# Design review: a minibinder for a Taylorella equigenitalis CdiA-CT RNase A domain-containing protein

Target sequence, possibly one domain of the full protein: MLDRLKNDPRIKSHVSTFYNLNIAEKAITDAMKKNKLLIENWIRSGIKKNLIIHHVVSYKVGFLMKPISFEIIESNKFTVVLKPIKYDGKPYFILTSFVGI

Starting binder, 65 residues: MFDEFDFEADLEQLERILDILLENDTYRARYVYREAEGFHFHFVVIEDENGNEVGVLAASRLFLR

Predicted structure:
Amino acid sequence: MLDRLKNDPRIKSHVSTFYNLNIAEKAITDAMKKNKLLIENWIRSGIKKNLIIHHVVSYKVGFLMKPISFEIIESNKFTVVLKPIKYDGKPYFILTSFVGI
Amino acid sequence: MFDEFDFEADLEQLERILDILLENDTYRARYVYREAEGFHFHFVVIEDENGNEVGVLAASRLFLR
């Protein structure tokens, strides 16, 4: 996957991916569980801005590729972004997640 | 924790990645909805020509336009 992107001039920023579905699901679930109090405080505050969770696990979760140099780095760090909208009975929506520093 | 997230830049990058990967028959993109422990996940799974998962991107932002 990343090798196909490596030399394409359309790539202007970091590209990242989780290794696979199982790792993505496991990692994001861990982030949600371990930041439960932070998420609850955010919802109670009434702030209408997205919550950005930077999370670290003990295992590599995927790759990122730097723009320009195309250096590929495996990482155990990733971000989860929550939007404060009601979705399926919850006061938030998991907007996106990506491997990153 | 309330840093600004540049949604439009993130979306443009995702669209560029998908455009590049899907220009030929080497890769396929599959939308996947997963539900685990009460959490709802929306992913784009990139598969090689043999169906192996070679990358996973969050796709939920594709539905918030």
């Amino acid at each position: 996957m990343l090798d196909r992107l490596k030399n394409d001039p359309r790539i202007k920023s970091h590209v990242s991916t989780f290794y696979n579905l199982n790792i993505a699901e496991k990692a994001i679930t861990d982030a949600m569980k371990k930041n439960k109090l932070l998420i609850e405080n955010w919802i109670r505050s009434g702030i209408k801005k997205n919550l950005i969770i930077h999370h670290v696990v003990s295992y590599k979760v995927g790759f990122l590729m730097k723009p320009i140099s195309f250096e590929i780095i495996e990482s155990n760090k990733f971000t989860v972004v929550l939007k404060p909208i009601k979705y399926d009975g919850k006061p938030y929506f998991i907007l996106t997640s990506f491997v990153g520093i | 924790m309330f840093d600004e997230f540049d949604f439009e830049a993130d979306l443009e990058q995702l669209e560029r990645i998908l455009d590049i990967l899907l220009e030929n028959d080497t890769y396929r993109a599959r939308y996947v909805y997963r539900e685990a422990e009460g959490f709802h996940f929306h992913f784009v799974v990139i598969e090689d020509e043999n169906g192996n998962e070679v990358g996973v991107l969050a796709a939920s932002r594709l539905f918030l336009r």

The binder met the target with a helix, three strands and their loops. Its helix lay against target Leu5, Arg10 and Val15, while binder Phe39, Phe41 and Phe43 lined the target helix running from Leu21 to Lys33. Binder Val56 formed a backbone hydrogen bond with target Phe18, and the binder's tail crossed the target strand carrying Phe93, Leu95 and Thr96.

All structures and binding outcomes described here were predicted by computation, and none came from an experiment. Every substitution was made in the binder.

## 1. Ala59 to Val

Loop residue Ala59, which had no steady target contact, was changed to Val. Predicted binding stayed about the same, and the substitution was not kept. Valine only grazed target Leu95, probably burying too little surface to matter.

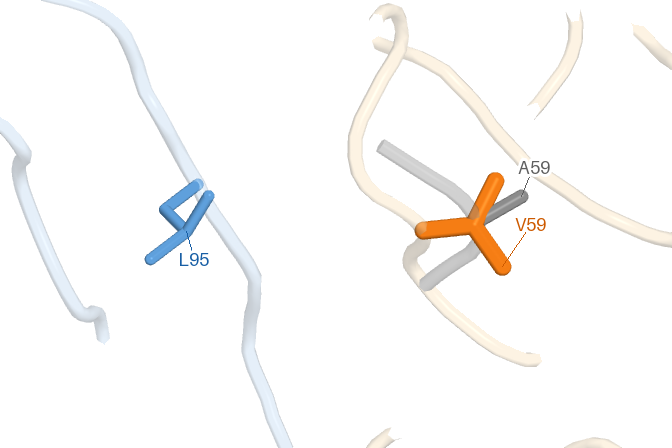
Ala59 to Val beside target Leu95, with the old side chain gray, the new one orange and the target blue. Only one of the repeated predictions is pictured each time, with dashes for its possible hydrogen bonds; the text counts only contacts that most of the models share.

## 2. Glu37 to Asn

Glu37, in a loop, rested on target Thr29 and formed a salt bridge with Lys33. Changing it to Asn left predicted binding essentially level, so Glu stayed. Asparagine kept the Thr29 contact without the salt bridge, suggesting that this charge pair contributed little.

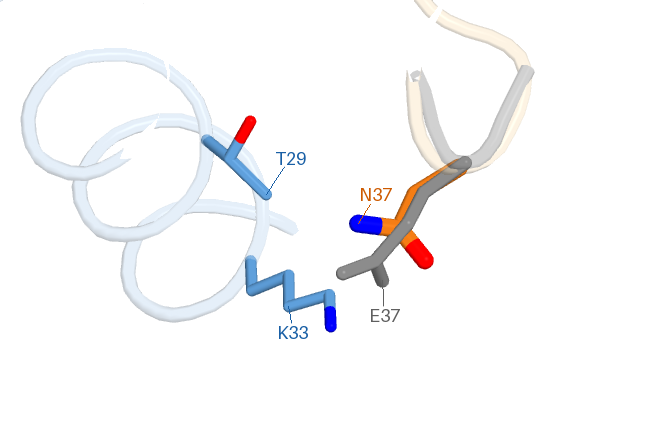
Glu37 to Asn with target Thr29 and Lys33.

## 3. Gly55 to Gln

Gln replaced Gly55, a third-strand residue that brushed target Met1 and Thr17 through Tyr19. The design was predicted to bind worse than the start. Glutamine lay against target Met1 and Thr17 and hydrogen-bonded to the Ser16 backbone, but binder Tyr27, Phe39 and His42 lost contacts. Making room for a side chain may have unsettled the wider fit.

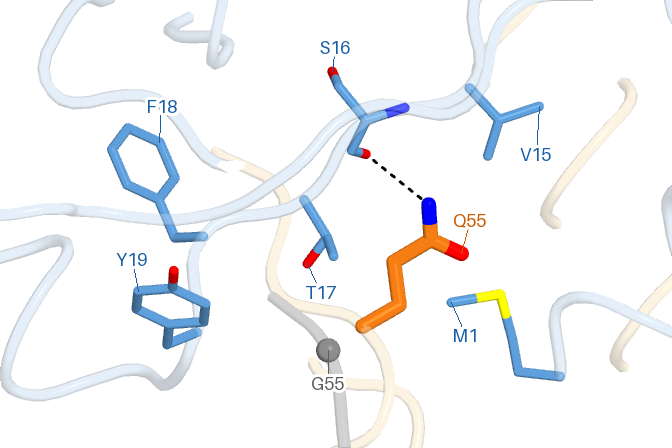
Gly55 to Gln with target Met1 and Val15 through Tyr19.

## 4. Asp6 to Glu and Arg61 to Pro

This design paired Asp6 to Glu in the helix with Arg61 to Pro in the tail. Asp6 had no steady target contact, whereas Arg61 hydrogen-bonded to target Thr96 and the Leu95 backbone. The result was predicted to bind better and became the best design so far, carrying both substitutions forward.

Glu6 also lacked a steady contact. Pro61 gave up the hydrogen bonds and settled against target Tyr87 and Phe93. Proline suits aromatic faces and stiffens loops, which could explain the gain, although neither substitution was tested alone.

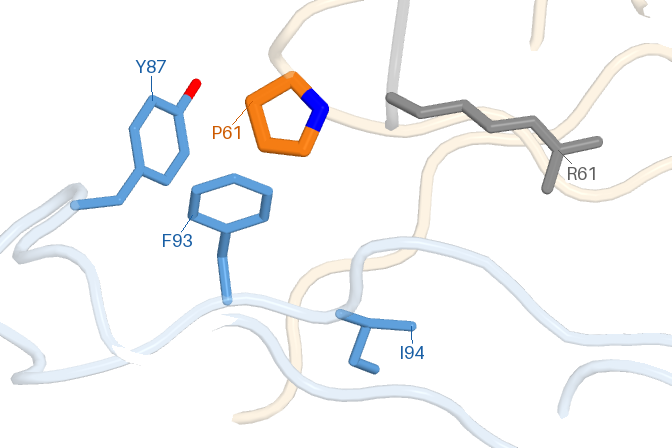
Arg61 to Pro with target Tyr87, Phe93 and Ile94, the old binder overlaid on the new pose.

## 5. His40 to Glu and Ser60 to Trp

Second-strand His40, hydrogen-bonded to target Asp88, became Glu, and tail residue Ser60, against target Leu95, became Trp. Predicted binding was worse than for design 4. Trp60 spread over target Tyr87, Phe93 and Leu95, but Glu40 put a negative charge beside Asp88. Repulsion in place of a hydrogen bond was a plausible cause, though the two effects could not be separated.

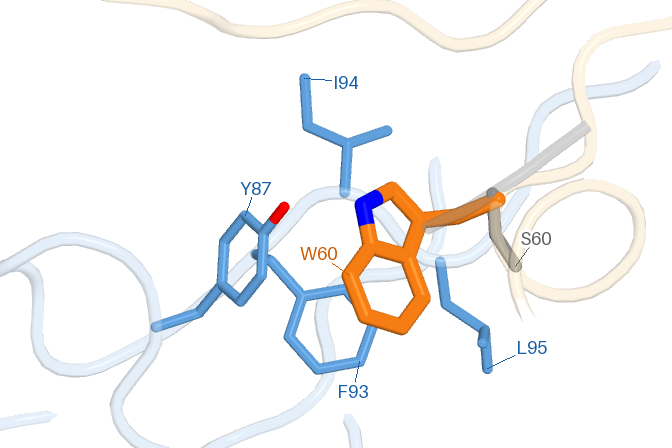
Ser60 to Trp with target Tyr87 and Phe93 through Leu95.

## 6. Phe5 to Glu and Ala58 to Phe

Helix residue Phe5, by now only skimming target Ile52, became Glu. Third-strand Ala58, seated on target Thr96 and Ser97, became Phe. The pair was predicted to bind worse than design 4. Glu5 found no steady partner, while Phe58 additionally reached target Ile28, Ile94 and Leu95. Either the lost hydrophobic ring or the added bulk could have been responsible.

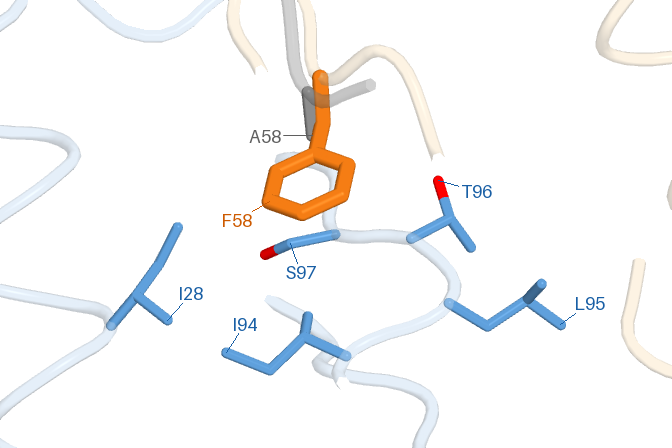
Ala58 to Phe with target Ile28 and Ile94 through Ser97.

## 7. Ala58 to Phe

Ala58 to Phe was next made alone, replacing the methyl group against target Thr96 and Ser97. Binding was predicted to be worse, and design 4 stood. The ring again reached target Ile28, Ile94 and Leu95, while distant binder Phe2 changed partners and Gln13 lost a hydrogen bond. The extra contacts probably came at the price of shifting the binder.

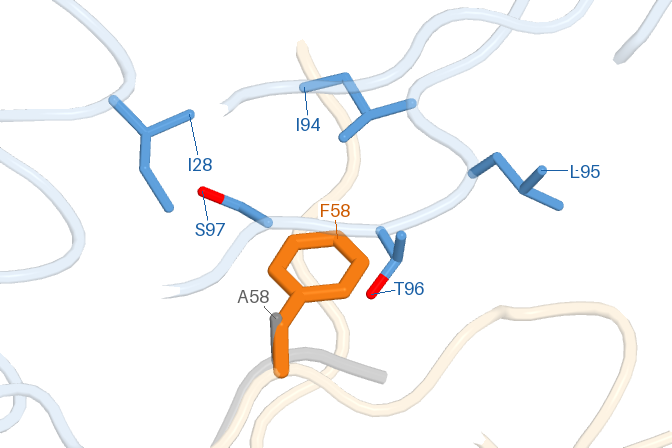
Ala58 to Phe among target Ile28, Ile94, Leu95, Thr96 and Ser97.

## 8. Phe41 to Trp

Trp replaced second-strand Phe41, which nestled among target Glu25, Ile28, Thr29 and Ile94. This design was predicted to bind far worse than design 4. Tryptophan touched the same residues, but binder Ala36 came away from target Glu25. The larger ring may have overfilled a space that suited phenylalanine.

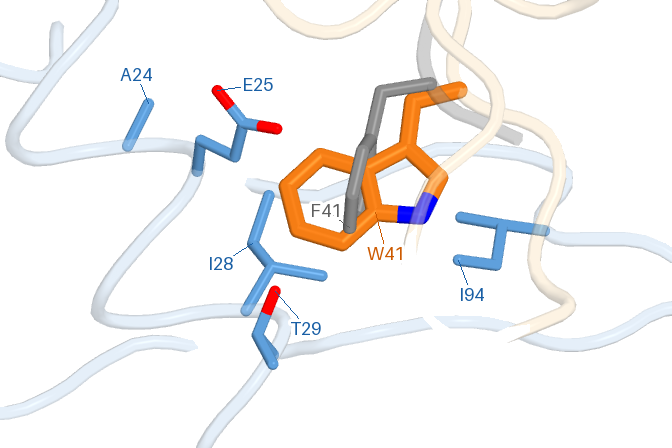
Phe41 to Trp with target Ala24, Glu25, Ile28, Thr29 and Ile94.

## 9. Phe7 to Val

Helix residue Phe7, then lying on target Val81 and Thr96, was changed to Val. Predicted binding was better than for design 4, making this the best design so far and the basis for what followed.

Valine sat in the hydrophobic patch of target Ile52, Val81 and Phe98. Binder Asp3 gained a hydrogen bond to target His54, and binder Leu11 met target Leu95 and Thr96, although binder Phe2 lost contacts. The smaller side chain probably let the helix lie closer to the target's strands.

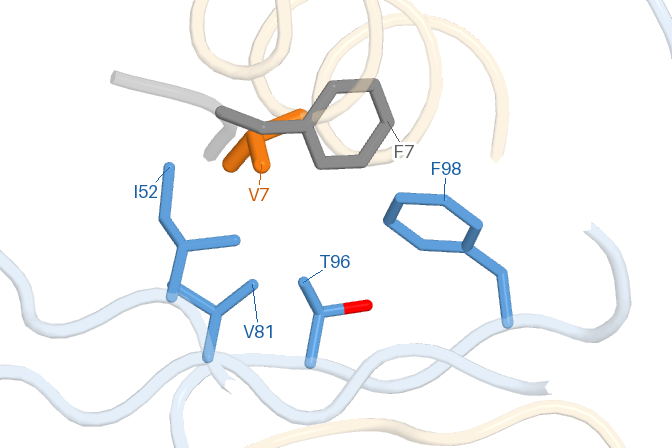
Phe7 to Val with target Ile52, Val81, Thr96 and Phe98.

## 10. Phe41 to Ser

Phe41, still among target Glu25, Ile28, Thr29 and Ile94, was changed to Ser. Against design 9, predicted binding was far worse. Serine scarcely reached Ile28 and Ile94, presumably leaving their nonpolar surface poorly covered. Together with the tryptophan result, this suggested a site selective for size.

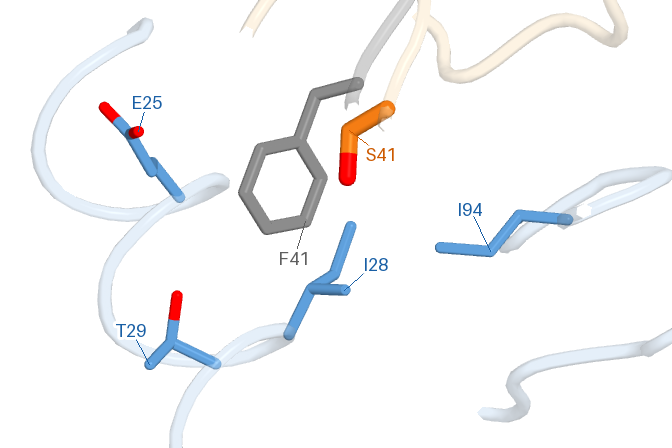
Phe41 to Ser with target Glu25, Ile28, Thr29 and Ile94.

## 11. Leu62 to Phe

In the tail, Phe replaced Leu62, which leaned on target Phe93. The design was predicted to bind about as well as design 9 and was not adopted. The ring kept that contact and added target Tyr87, so the position appeared to accept either hydrophobic residue.

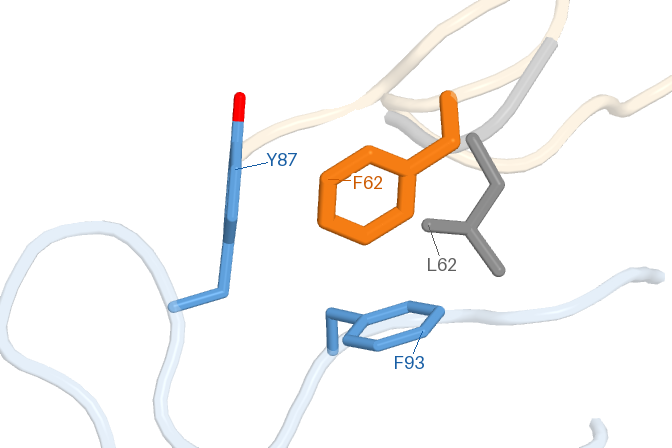
Leu62 to Phe with target Tyr87 and Phe93.

## 12. His40 to Pro

His40, the hydrogen-bond partner of target Asp88, became Pro. Far worse binding was predicted than for design 9. Proline touched target Lys90 instead, and the binder helix lost contacts with target His54 and Phe98. Lacking a backbone amide hydrogen, proline may also have distorted the strand that positions binder Phe39 and Phe41.

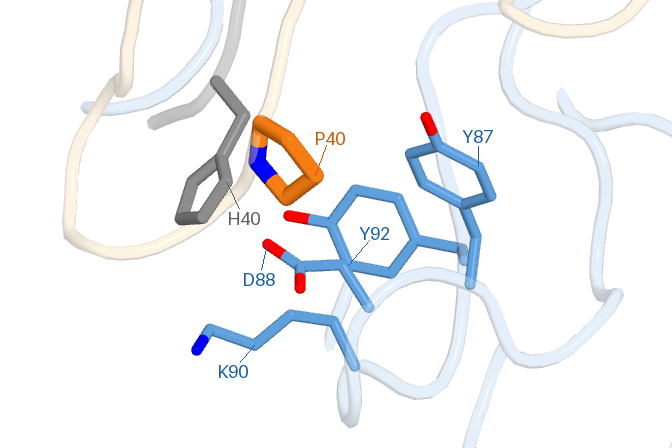
His40 to Pro with target Tyr87, Asp88, Lys90 and Tyr92.

## 13. Glu12 to Arg

Glu12, a helix residue without steady target contact, was changed to Arg. The design was predicted to bind worse than design 9. Arginine found no partner either, and the contacts did not explain the result.

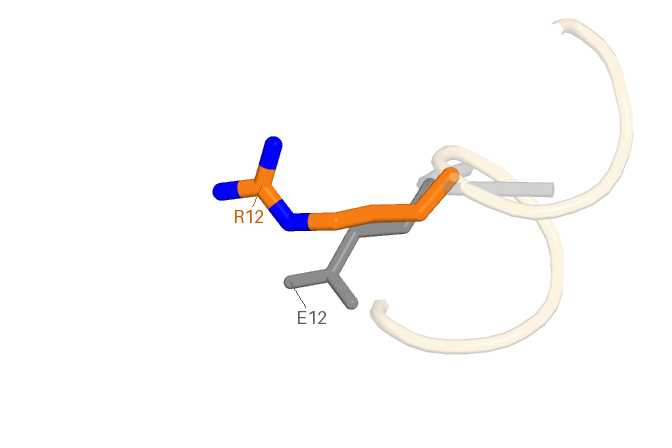
Glu12 to Arg, with no target residue near enough to be drawn.

## 14. Gly38 to Met

Met replaced Gly38, in the loop between the first two strands, where the backbone hydrogen-bonded to target Lys90. Predicted binding was far worse than for design 9. Methionine lay against target Met32, Lys33 and Lys36, and the backbone bond moved to target Tyr92. Glycine permits turn shapes that other residues resist, so the loop may have been forced to rearrange.

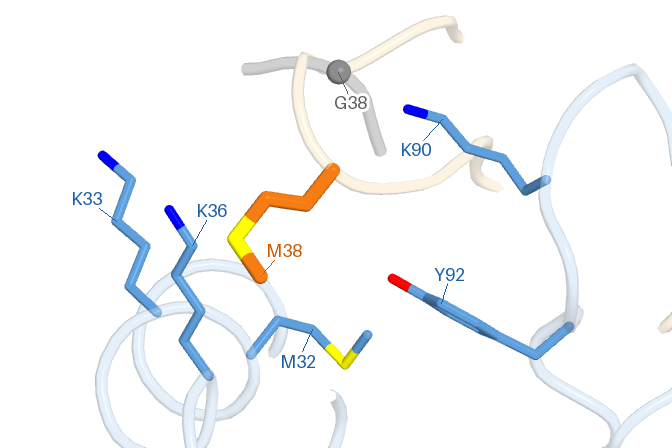
Gly38 to Met with target Met32, Lys33, Lys36, Lys90 and Tyr92.

## 15. Val54 to Leu and Ala58 to Phe

On the third strand, Val54 to Leu accompanied Ala58 to Phe. Val54 had lightly touched target Met1 and Tyr19, and Ala58 had rested on target Thr96 and Ser97. The combination was predicted to bind far worse than design 9. Leu54 pressed on Met1 and Phe58 again reached target Ile28 and Ile94, while binder Phe39 left target Thr29 and Lys33. Added bulk may have displaced the binder's strands, but this design alone could not apportion the loss.

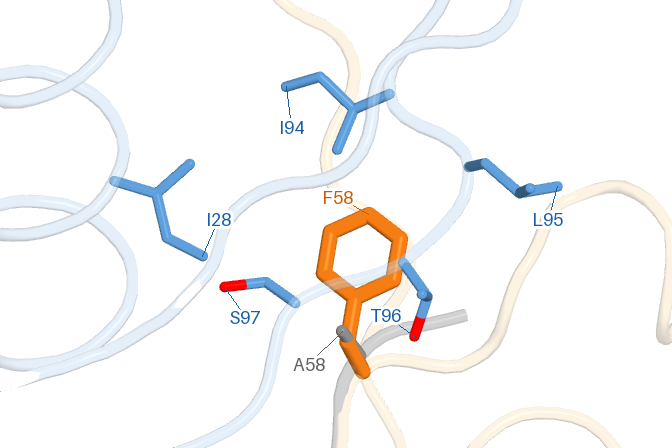
Ala58 to Phe beside target Ile28 and Ile94 through Ser97.

## 16. Arg16 to Leu and Ile17 to Phe

In the helix, Arg16, hydrogen-bonded to the backbone of target Arg10, became Leu, and Ile17, against target Leu5 and Val15, became Phe. Relative to design 9, the prediction was for far worse binding. Leu16 lost the hydrogen bond, Phe17 kept the same partners, and the start of the helix lost contacts with target His54 and Phe98. The missing bond, the larger ring or both may have unseated the helix.

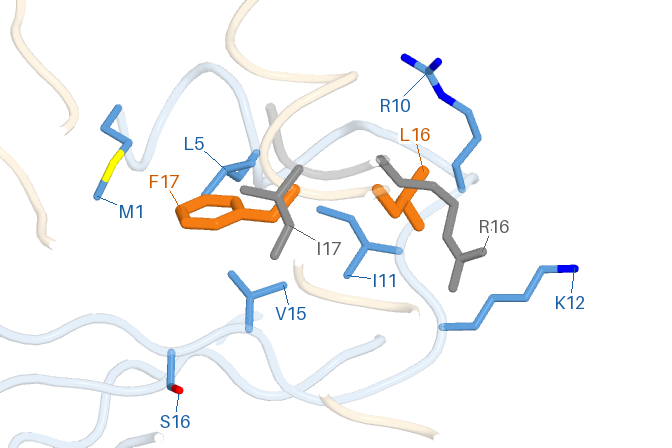
Arg16 to Leu and Ile17 to Phe with target residues including Leu5, Arg10 and Val15.

## 17. Ala58 to Phe

Ala58, on target Thr96 and Ser97, was changed to Phe alone, this time in design 9. It was predicted to bind worse. The ring made its earlier contacts, and binder Phe39 again left target Thr29 and Lys33, consistent with crowding. The milder loss than in design 15 suggested that Leu54 had added a penalty there.

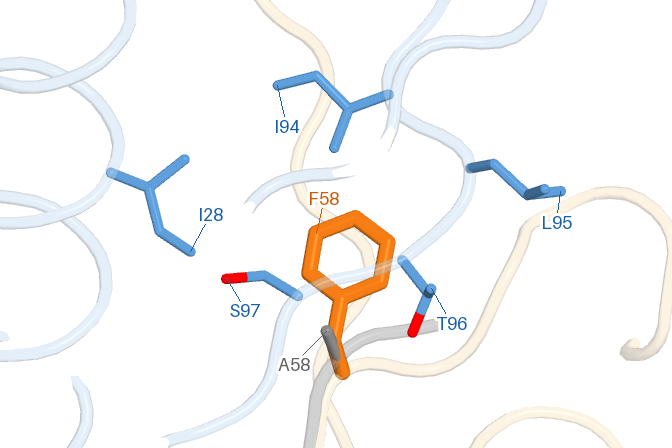
Ala58 to Phe with target Ile28, Ile94, Leu95, Thr96 and Ser97.

## 18. Glu35 to Arg

Arg replaced first-strand Glu35, whose negative charge lay close to target Asp88. Predicted binding was worse than for design 9. Arginine removed the like-charge pairing but made no steady target contact, and binder Glu37 came away from target Thr29 and Lys33. Disturbing that neighbouring loop may have outweighed any relief from repulsion.

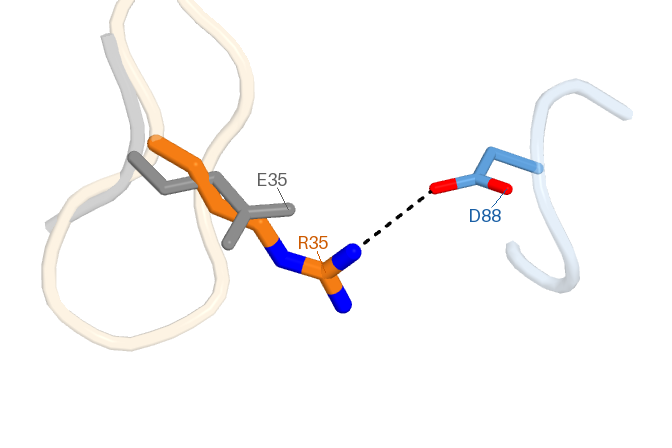
Glu35 to Arg with target Asp88.

## The final design and what the target wants

Design 9 was best overall, carrying Asp6 to Glu, Phe7 to Val and Arg61 to Pro. It was predicted to bind far better than the start, with a confidently modelled interface.

Final sequence: MFDEFEVEADLEQLERILDILLENDTYRARYVYREAEGFHFHFVVIEDENGNEVGVLAASPLFLR

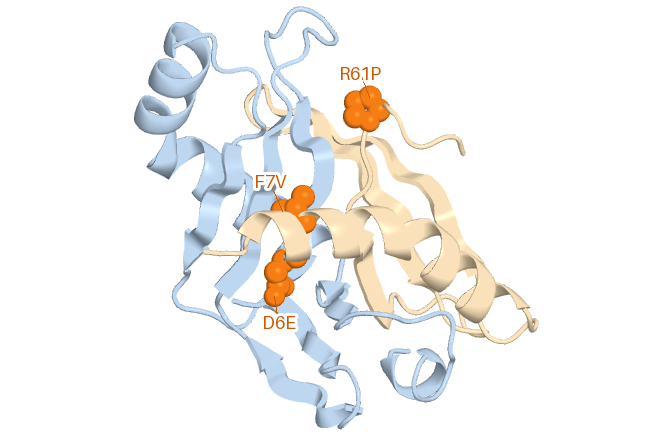
The final complex, with the target pale blue, the binder pale orange and the side chains that differ from the start as orange spheres.

The predictions favored hydrophobic side chains sized to their sites. In the binder, that meant Phe41 against target Ile28 and Ile94, a compact Val7 on target Ile52, Val81 and Phe98, and a small Ala58 over target Thr96 and Ser97. Target Tyr87 and Phe93 accepted nonpolar tail residues: Pro61, which arrived together with Glu6, and either Leu or Phe at position 62.

They also favored keeping binder Gly38, Gly55 and His40, the last bonded to target Asp88, along with the binder's Arg16 and Ile17 pair. Binder Gln13, Ile20, Phe39, Phe43 and Val56 helped carry the modelled interface but were never varied.

The changes to avoid, by these predictions, were bulk at binder positions 38, 55 and 58, a larger ring or small polar residue at 41, proline at 40, and reversing the charge at 12 or 35. Extra contacts at one residue often came with losses elsewhere, and predicted binding seemed to depend more on how the whole binder sat.